# Reading the interface of a minibinder against a YbaB/EbfC family protein

This site posed a problem of mixed chemistry: along the target's helices, aromatic and aliphatic side chains lay among charged ones, with a proline-bearing loop nearby. A binder had to cover the greasy patches while accommodating their polar neighbours. The target was a YbaB/EbfC DNA-binding family protein from Pseudonocardiaceae, possibly just one domain, and the binder was a three-helix, 63-residue miniprotein. All structures and binding outcomes here were predicted by computer, not measured.

Target sequence: MSSPTPNGNLSSSAGVDQWVAQARAKAERYQEMRAQAGQLSVTESSKDGLVTVSIDSSGNVTDLRITDRVRELSGAEVAAEVLLTMRRAQAKLPEKLAEVMATTIGDDPGTAETIVGNYRAKFPEPPSDEPTPPARPPSPRTDDDDFGGESVMSES

Starting binder: SFLDSFFEKDQPKYTKLIEEIKEARRSGGSLRELRRLIRKLDRLMKKGSKFAAYQVISKILNQ

The predicted pose of the binder on its target:
């Protein structure tokens, strides 16, 4: 792990100037990271293409498109698709930010881990909810006593 | 932005210290005082947010 802090022989004026020069050079990499992160955007579409959402680097919606083909959906269904599509777009921000940080401040993985972690907490991945259709065999649902008589639910 | 909010809480203490370093350099302050301030900043950066520190450095120590 490389040191993200500057070095310099602080016993001389030249060493202090070297420390400052290294600090400025390091700061330029962090400023580049901030600039590139600020340019991030994500565009996501729903499964059928009926809803398309774009977001900026802070997770704000910057564009929302809904096609006329949603006419067979209720308003509640359209609203649910918009929200799901928005959250899927937002959930892509942490990995896009991680890529920016790797190319700009890759020598400071601790900072990257902390900031990306905060992004993941704010923009969690929504559940993947494409279930396989259940096969519905005749189920001999037995409700007999195979659970046993022991209960261990007092773990609060 | 959400990124900017991440380092807001650390920024004031970095700002104060880095301003002191800038002023000490500009006024011809003693090397001993500069060394003490720089070591204090280095210690703070090791414990805190380096991102916040370098944003302040970029703003204040750009010449």
């Amino acid at each position: 792990m490389s040191s993200p802090t500057p070095n310099g022989n602080l016993s001389s004026s030249a060493g202090v100037d070297q420390w400052v020069a290294q600090a400025r050079a390091k700061a330029e990499r962090y400023q580049e990271m901030r600039a590139q992160a600020g340019q991030l955007s994500v565009t996501e579409s729903s499964k059928d293409g009926l809803v398309t959402v774009s977001i900026d680097s802070s997770g704000n919606v910057t564009d929302l498109r809904i096609t006329d083909r949603v006419r067979e959906l209720s308003g509640a269904e359209v609203a649910a698709e918009v929200l799901l599509t928005m959250r899927r777009a937002q959930a892509k921000l942490p990995e896009k930010l991680a890529e920016v940080m790797a190319t700009t401040i890759g020598d400071d993985p601790g900072t990257a881990e902390t900031i990306v972690g905060n992004y993941r907490a704010k923009f969690p991945e929504p559940p993947s909810d494409e279930p396989t259709p259940p096969a519905r065999p005749p189920s001999p649902r037995t409700d007999d006593d195979d659970f046993g008589g022991e209960s261990v639910m007092s773990e609060s | 932005s959400f990124l900017d909010s991440f380092f807001e809480k650390d920024q004031p203490k970095y700002t104060k210290l880095i301003e002191e370093i800038k002023e000490a350099r500009r006024s011809g302050g003693s090397l001993r005082e500069l060394r003490r301030l720089i070591r204090k900043l280095d210690r703070l950066m090791k414990k805190g947010s380096k991102f916040a520190a370098y944003q302040v450095i970029s703003k204040i120590l750009n010449q």

Each step was made on, and compared with, the baseline, meaning the best design up to then.

## Step 1: glutamine in place of Asp42

Glutamine in place of Asp42, in the binder's second helix, was predicted to be neutral, and the baseline stood. Aspartate had grazed the target's Thr5, and glutamine only brushed Pro6, Leu10 and Trp19.

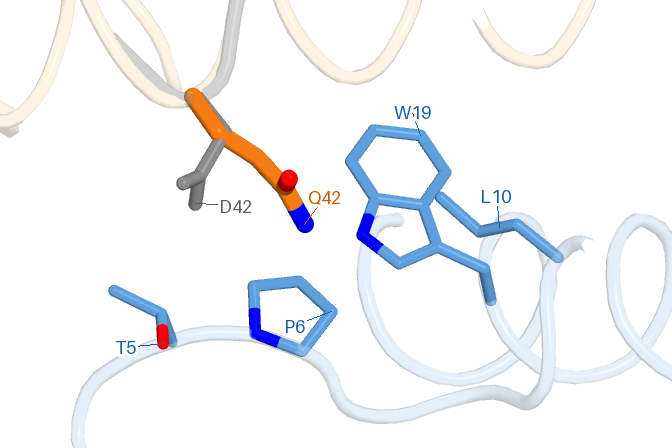
Glutamine (orange) in place of Asp42 (gray), with target Thr5, Pro6, Leu10 and Trp19 (blue). Here and below, any dashes link polar atoms that lie close in one sampled model; the description keeps to bonds found in a majority of the models.

## Step 2: tyrosine in place of Phe2, tryptophan in place of Tyr54

With tyrosine in place of Phe2 and tryptophan in place of Tyr54, the modelled interface deteriorated, and both were dropped. In the third helix, Tyr54 had lain against the target's Ala23, Lys26, Ala27 and Tyr30 while hydrogen-bonding to the Pro4 backbone. Tryptophan kept the packing but not the bond. In the first helix, Tyr2 lost target Asn118, so either edit could have been responsible.

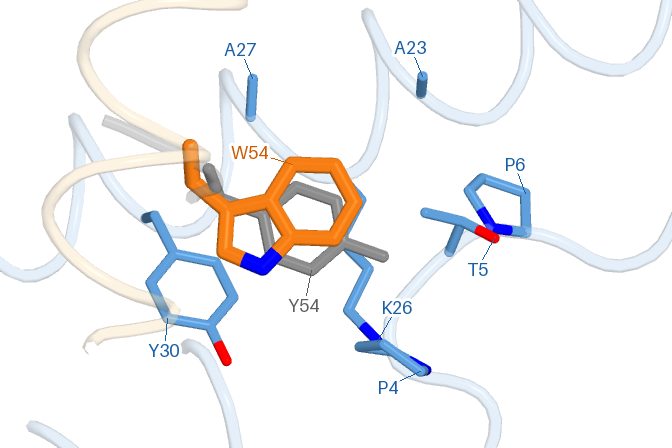
Tryptophan in place of Tyr54, with target Pro4, Ala23, Lys26, Ala27 and Tyr30.

## Step 3: isoleucine in place of Phe6, alanine in place of Phe51

Isoleucine in place of Phe6 and alanine in place of Phe51 were together predicted to be neutral, leaving the baseline unchanged. Ile6 kept the target's Ile115 but lost Asn118, while Ala51, in the third helix, kept Tyr30 and gave up Met33, Arg34 and Ile115. New contacts, including a hydrogen bond from binder Gln55 to target Arg34, may have compensated.

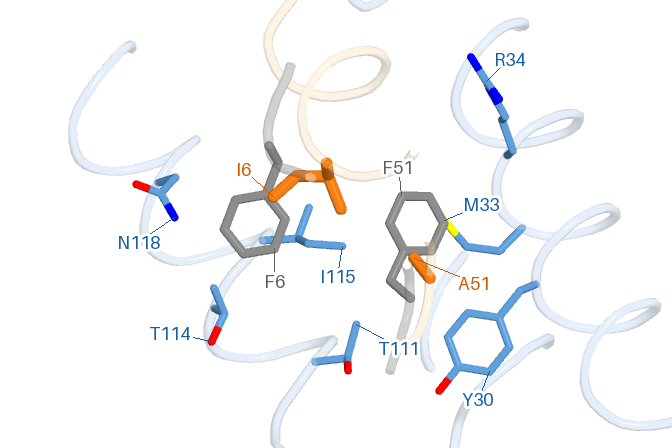
Isoleucine in place of Phe6 and alanine in place of Phe51, with target Tyr30, Met33, Arg34, Ile115 and Asn118.

## Step 4: glutamine in place of Leu3

Glutamine in place of Leu3 left the modelled interface about as good, and was not adopted. Leucine's contacts with the target's Ile115 and Tyr119 disappeared, but binder Phe2 found target Ala37 and Leu97, suggesting that this end of the helix could resettle.

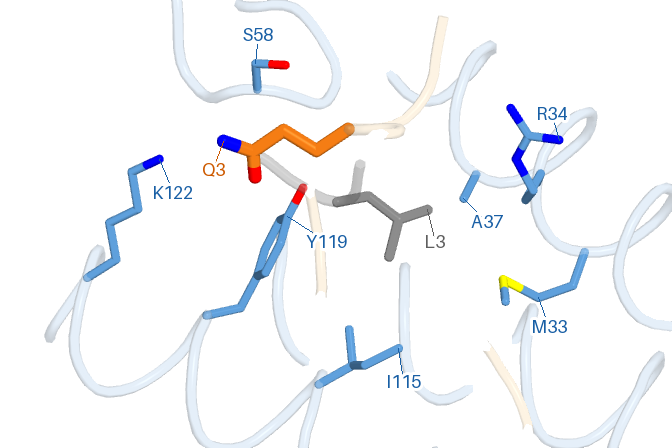
Glutamine in place of Leu3, with target Ser58, Ile115 and Tyr119.

## Step 5: glutamate in place of Met45

Glutamate in place of Met45 was predicted to be strongly deleterious and was discarded. Neither side chain touched the target consistently, so direct contacts did not explain this. A charge here in the second helix may have disturbed the binder's own packing.

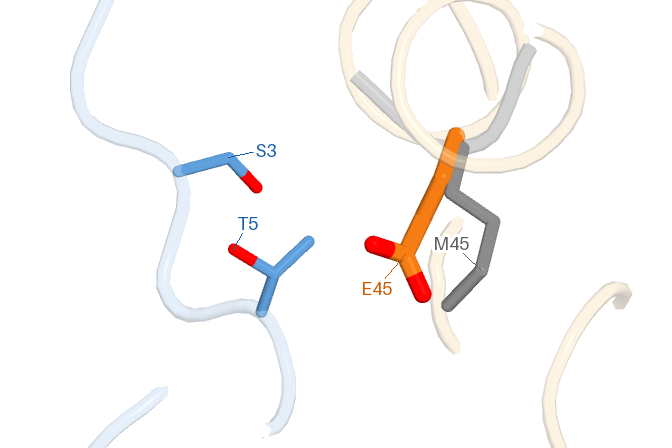
Glutamate in place of Met45, with target Ser3 and Thr5.

## Step 6: alanine in place of Ser58

With alanine in place of the binder's Ser58, the design was expected to be a stronger binder and became the baseline. Serine, in the third helix, had skimmed the target's Ala27 and Gln31. Alanine settled against Gln31, and binder Asn62 reached target Arg24, perhaps reflecting a closer fit between the helices.

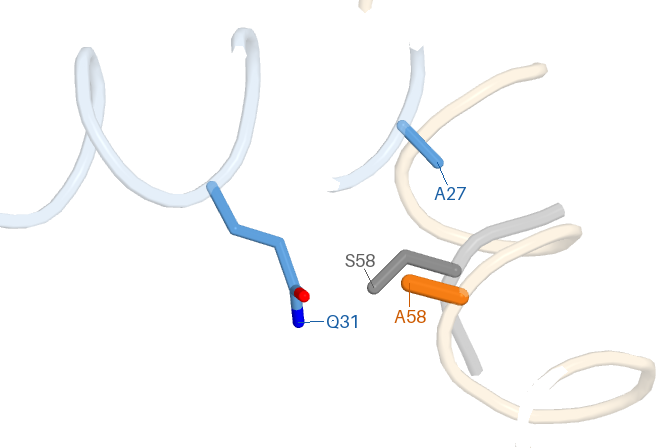
Alanine in place of binder Ser58, with target Ala27 and Gln31.

## Step 7: leucine in place of Tyr54

The modelled interface deteriorated sharply with leucine in place of Tyr54, so tyrosine stayed. Leucine still met the target's Lys26, Ala27 and Tyr30, but lost Ala23 and, lacking a hydroxyl, the bond to Pro4. Binder Lys50 also left Pro4 for a salt bridge with target Asp108. Hydrophobicity alone was apparently insufficient.

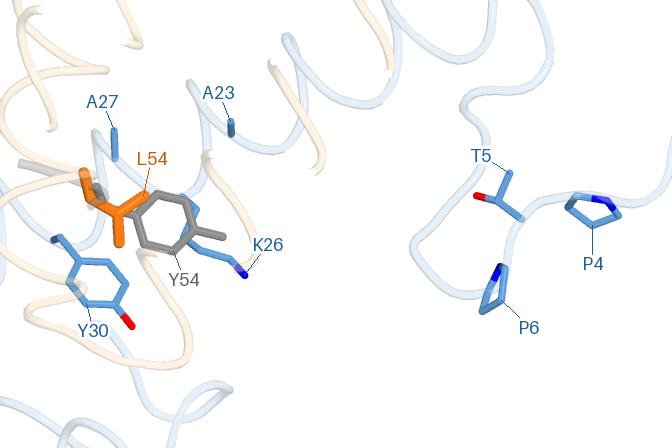
Leucine in place of Tyr54, with target Pro4, Ala23, Lys26, Ala27 and Tyr30.

## Step 8: valine in place of Phe6

Valine in place of Phe6 was predicted to be neutral and was not retained. It kept the target's Asn118 and lost Ile115. As with isoleucine earlier, a smaller nonpolar group seemed sufficient.

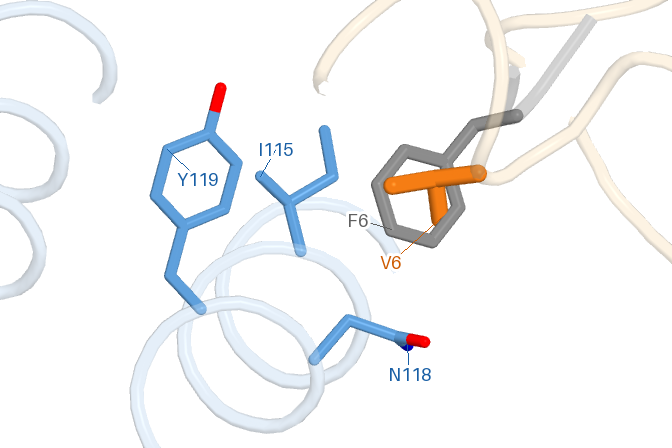
Valine in place of Phe6, with target Ile115, Asn118 and Tyr119.

## Step 9: tyrosine in place of Arg25, glutamate in place of Tyr54

Tyrosine in place of Arg25 with glutamate in place of Tyr54 gave what was expected to be a much weaker binder, and neither was kept. Tyr25, in the first helix, traded a salt bridge with the target's Asp17 for a hydrogen bond and added contact with Val16. Glu54 lost target Pro4, Ala23 and Ala27. This step could not separate their effects.

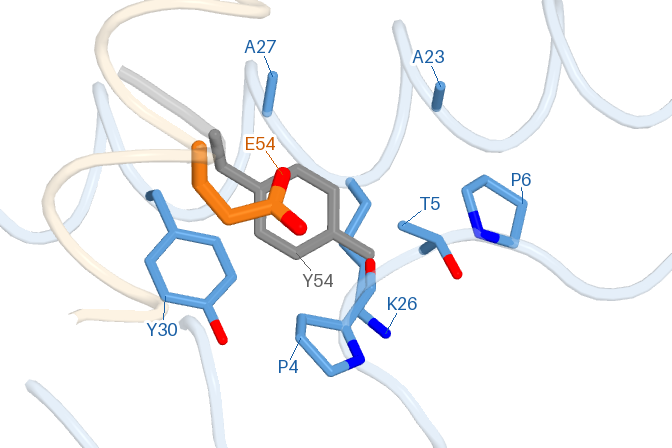
Glutamate in place of Tyr54, with target Pro4, Ala23, Lys26, Ala27 and Tyr30.

## Step 10: isoleucine in place of Phe7

The modelled interface held level with isoleucine in place of Phe7, and the baseline remained. Phenylalanine had no persistent partner, and isoleucine's new contact with the target's Arg34 brought no evident benefit.

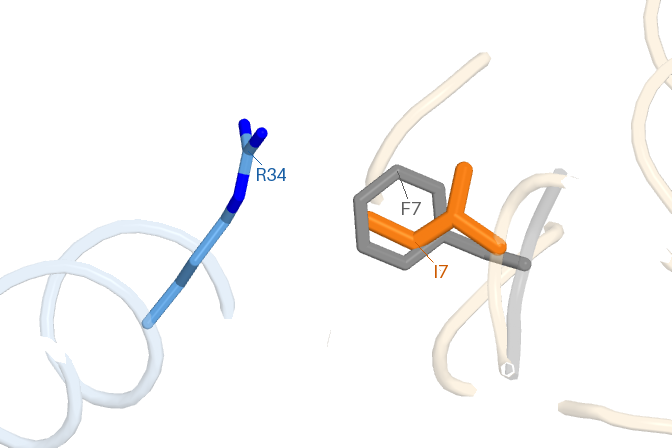
Isoleucine in place of Phe7, with target Arg34.

## Step 11: asparagine in place of Ala58

Asparagine in place of Ala58 was predicted to be neutral, so alanine stayed. Asparagine only grazed the target's Ala27, Glu28 and Gln31. Neither close contact with Gln31 nor loss of polarity, then, fully explained alanine's advantage over serine.

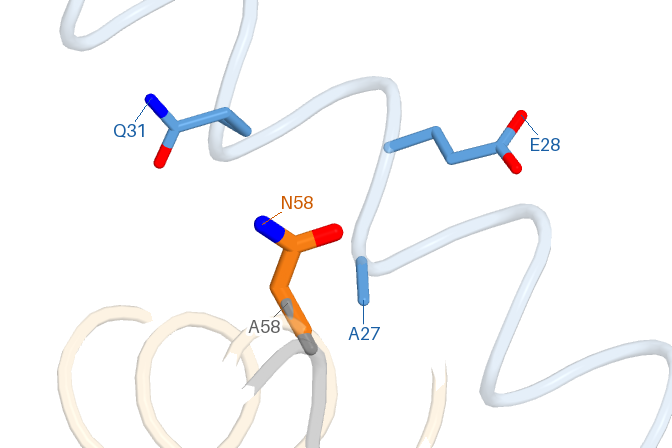
Asparagine in place of Ala58, with target Ala27, Glu28 and Gln31.

## Step 12: alanine in place of Leu31

Alanine in place of Leu31 was predicted to be deleterious and was rejected. From the second helix, leucine had reached the target's Ser12 and Val16, which alanine could not. The distant bond from binder Tyr54 to target Pro4 also vanished, suggesting that leucine helped position the target's N-terminal stretch.

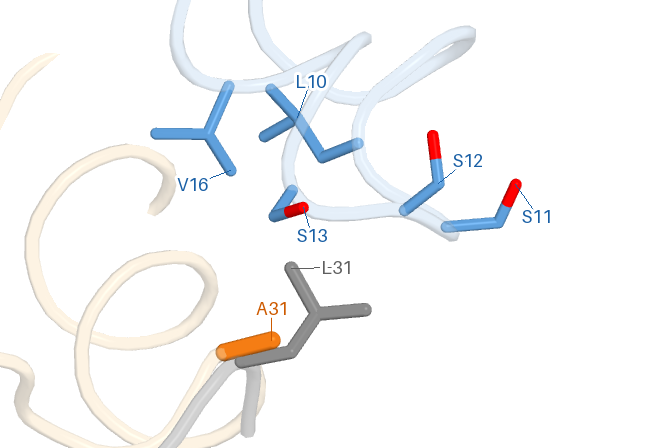
Alanine in place of Leu31, with target Leu10, Ser12 and Val16.

## Step 13: glutamate in place of Tyr54

Glutamate in place of Tyr54, now alone, was expected to make a far weaker binder and was discarded. The complex could not be modelled reliably, so no new contacts could be read. A carboxylate probably suited the largely nonpolar surface poorly, and this edit could have sufficed for the loss in step 9.

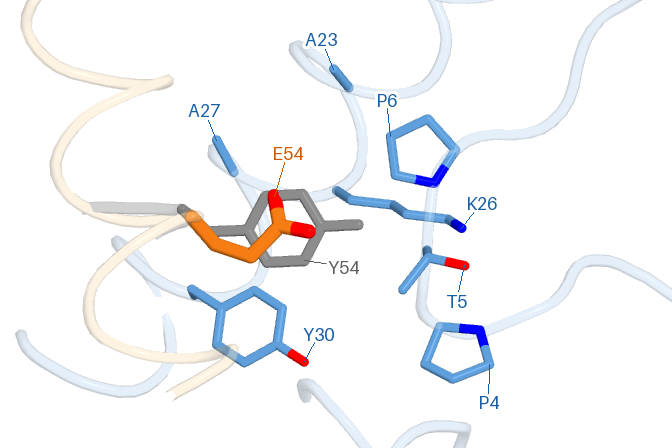
Glutamate in place of Tyr54, with target Pro4, Ala23, Ala27 and Tyr30.

## Step 14: lysine in place of Phe51

With lysine in place of Phe51, the modelled interface deteriorated, and the baseline stood. Lysine kept the target's Tyr30 and Ile115 and added Thr111, but lost Met33 and Arg34. Since alanine had been tolerated in step 3, the likelier trouble was a positive charge near nonpolar residues and Arg34.

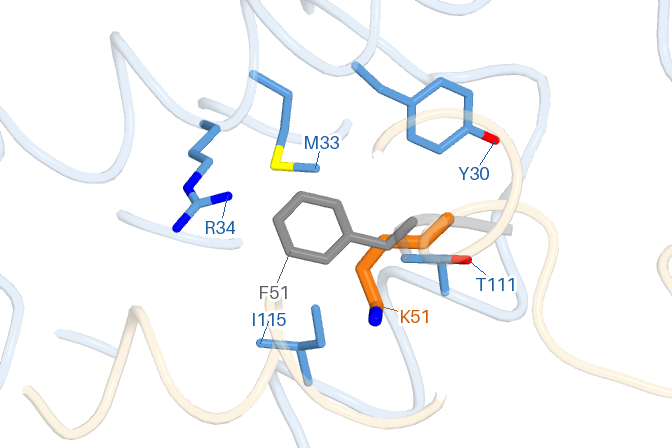
Lysine in place of Phe51, with target Tyr30, Met33, Arg34, Thr111 and Ile115.

## Step 15: alanine in place of Phe51, leucine in place of Gln55

Alanine in place of Phe51 with leucine in place of Gln55 was predicted to be beneficial, and both entered the baseline. Ala51 again touched only the target's Tyr30. Where glutamine had brushed target Gln31 and Arg34, leucine lay against Tyr30 and Arg34, and binder Ala58 gained target Ala27. Moving nonpolar bulk one helical turn along may have improved the fit, though neither edit was tested alone.

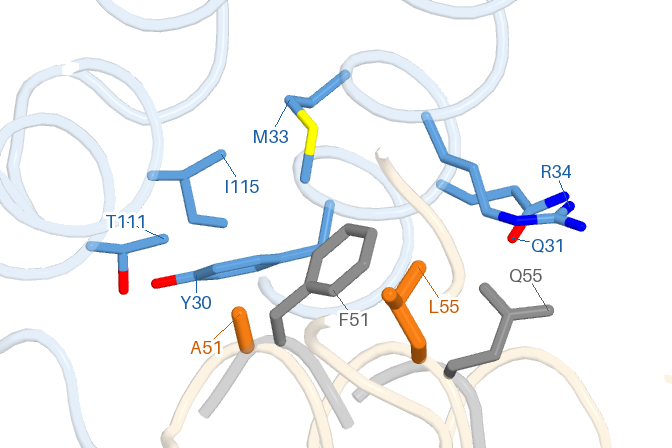
Alanine in place of Phe51 and leucine in place of Gln55, with target Tyr30, Gln31, Met33 and Arg34.

## Step 16: tyrosine in place of Phe7, leucine in place of Tyr54

Tyrosine in place of Phe7 and leucine in place of Tyr54 were jointly predicted to be strongly deleterious, and were dropped. Tyr7 exchanged contact with the target's Ile115 for a hydrogen bond to Arg34. Leu54 again lost target Pro4 and Ala23, making it the likelier cause, given step 7.

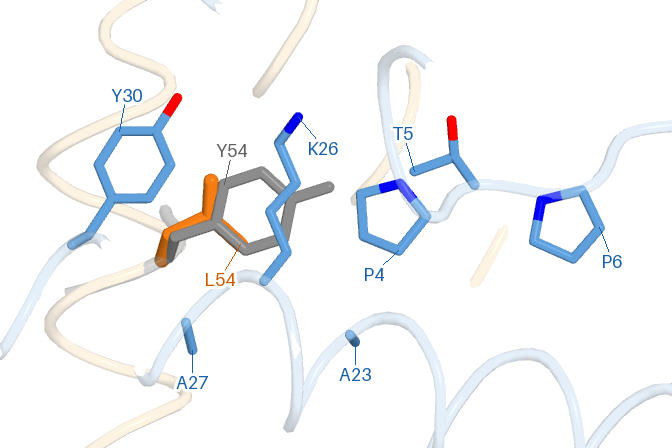
Leucine in place of Tyr54, with target Pro4, Ala23, Lys26, Ala27 and Tyr30.

## Step 17: glycine in place of Leu3 and Asn62

Glycine in place of both Leu3 and Asn62 yielded a design expected to be a weaker binder, which was set aside. Position 3 lost the target's Arg34, Ile115 and Tyr119, and position 62 lost its hydrogen bonds to Arg24. Glycine also tends to loosen helices, and the cost could not be assigned to either edit.

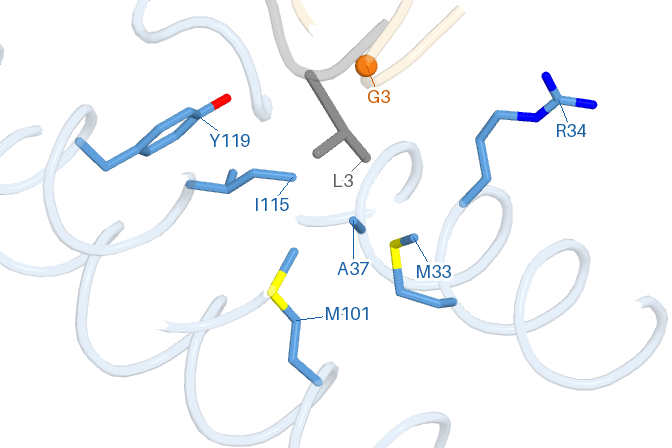
Glycine in place of Leu3, with target Arg34, Ile115 and Tyr119.

## Step 18: aspartate in place of Phe6, alanine in place of Lys50

The modelled interface deteriorated with aspartate in place of Phe6 and alanine in place of Lys50, and neither was adopted. Asp6 hydrogen-bonded to the target's Asn118 but abandoned Ile115 and Tyr119, while Ala50 kept Pro4 and lost Thr5. A charge beside that nonpolar patch was a plausible cause, but was not isolated.

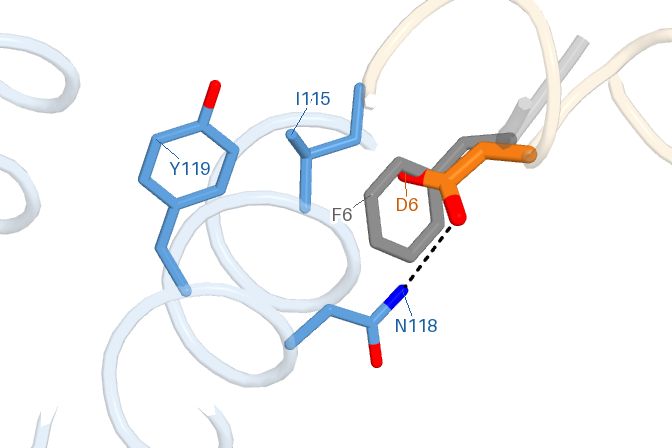
Aspartate in place of Phe6, with target Ile115, Asn118 and Tyr119.

## What this target wants from a binder

The best design, from step 15, carried Ala51, Leu55 and Ala58. It had a confidently modelled interface and was expected to be a much stronger binder than the start.

Final binder: SFLDSFFEKDQPKYTKLIEEIKEARRSGGSLRELRRLIRKLDRLMKKGSKAAAYLVIAKILNQ

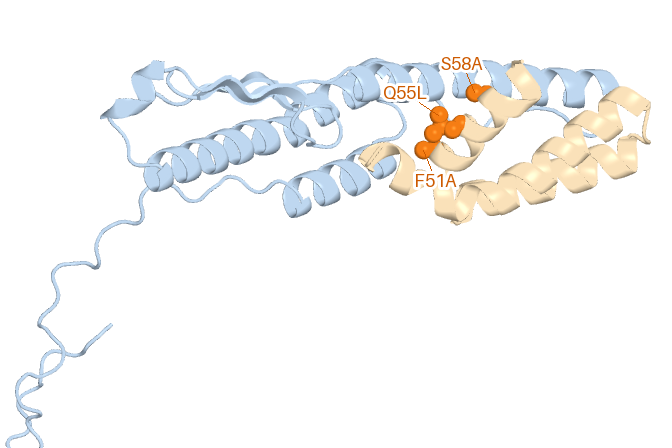
The final complex, with the target pale blue, the binder pale orange and side chains differing from the start as orange spheres.

Above all, the predictions favored tyrosine at binder position 54, its ring against the target's helix from Ala23 to Tyr30 and a hydrogen bond reaching the Pro4 backbone. Every design replacing it fared worse. Nearby, they favored alanine at 51 paired with leucine at 55, and alanine or asparagine over serine at 58. At 31 they preferred leucine, long enough to reach target Val16.

The binder's first helix was more forgiving, accepting smaller nonpolar residues at 6 and 7 and glutamine at 3. Binder Asp4 and Arg25 formed salt bridges with target Arg34 and Asp17, binder Ile38 and Leu41 covered target Trp19, and binder Asn62 hydrogen-bonded to target Arg24, though none was tested alone.

The predictions argued against glutamate at 45 or 54 and lysine at 51 and, less certainly, against aspartate at 6 and glycines near the binder's ends.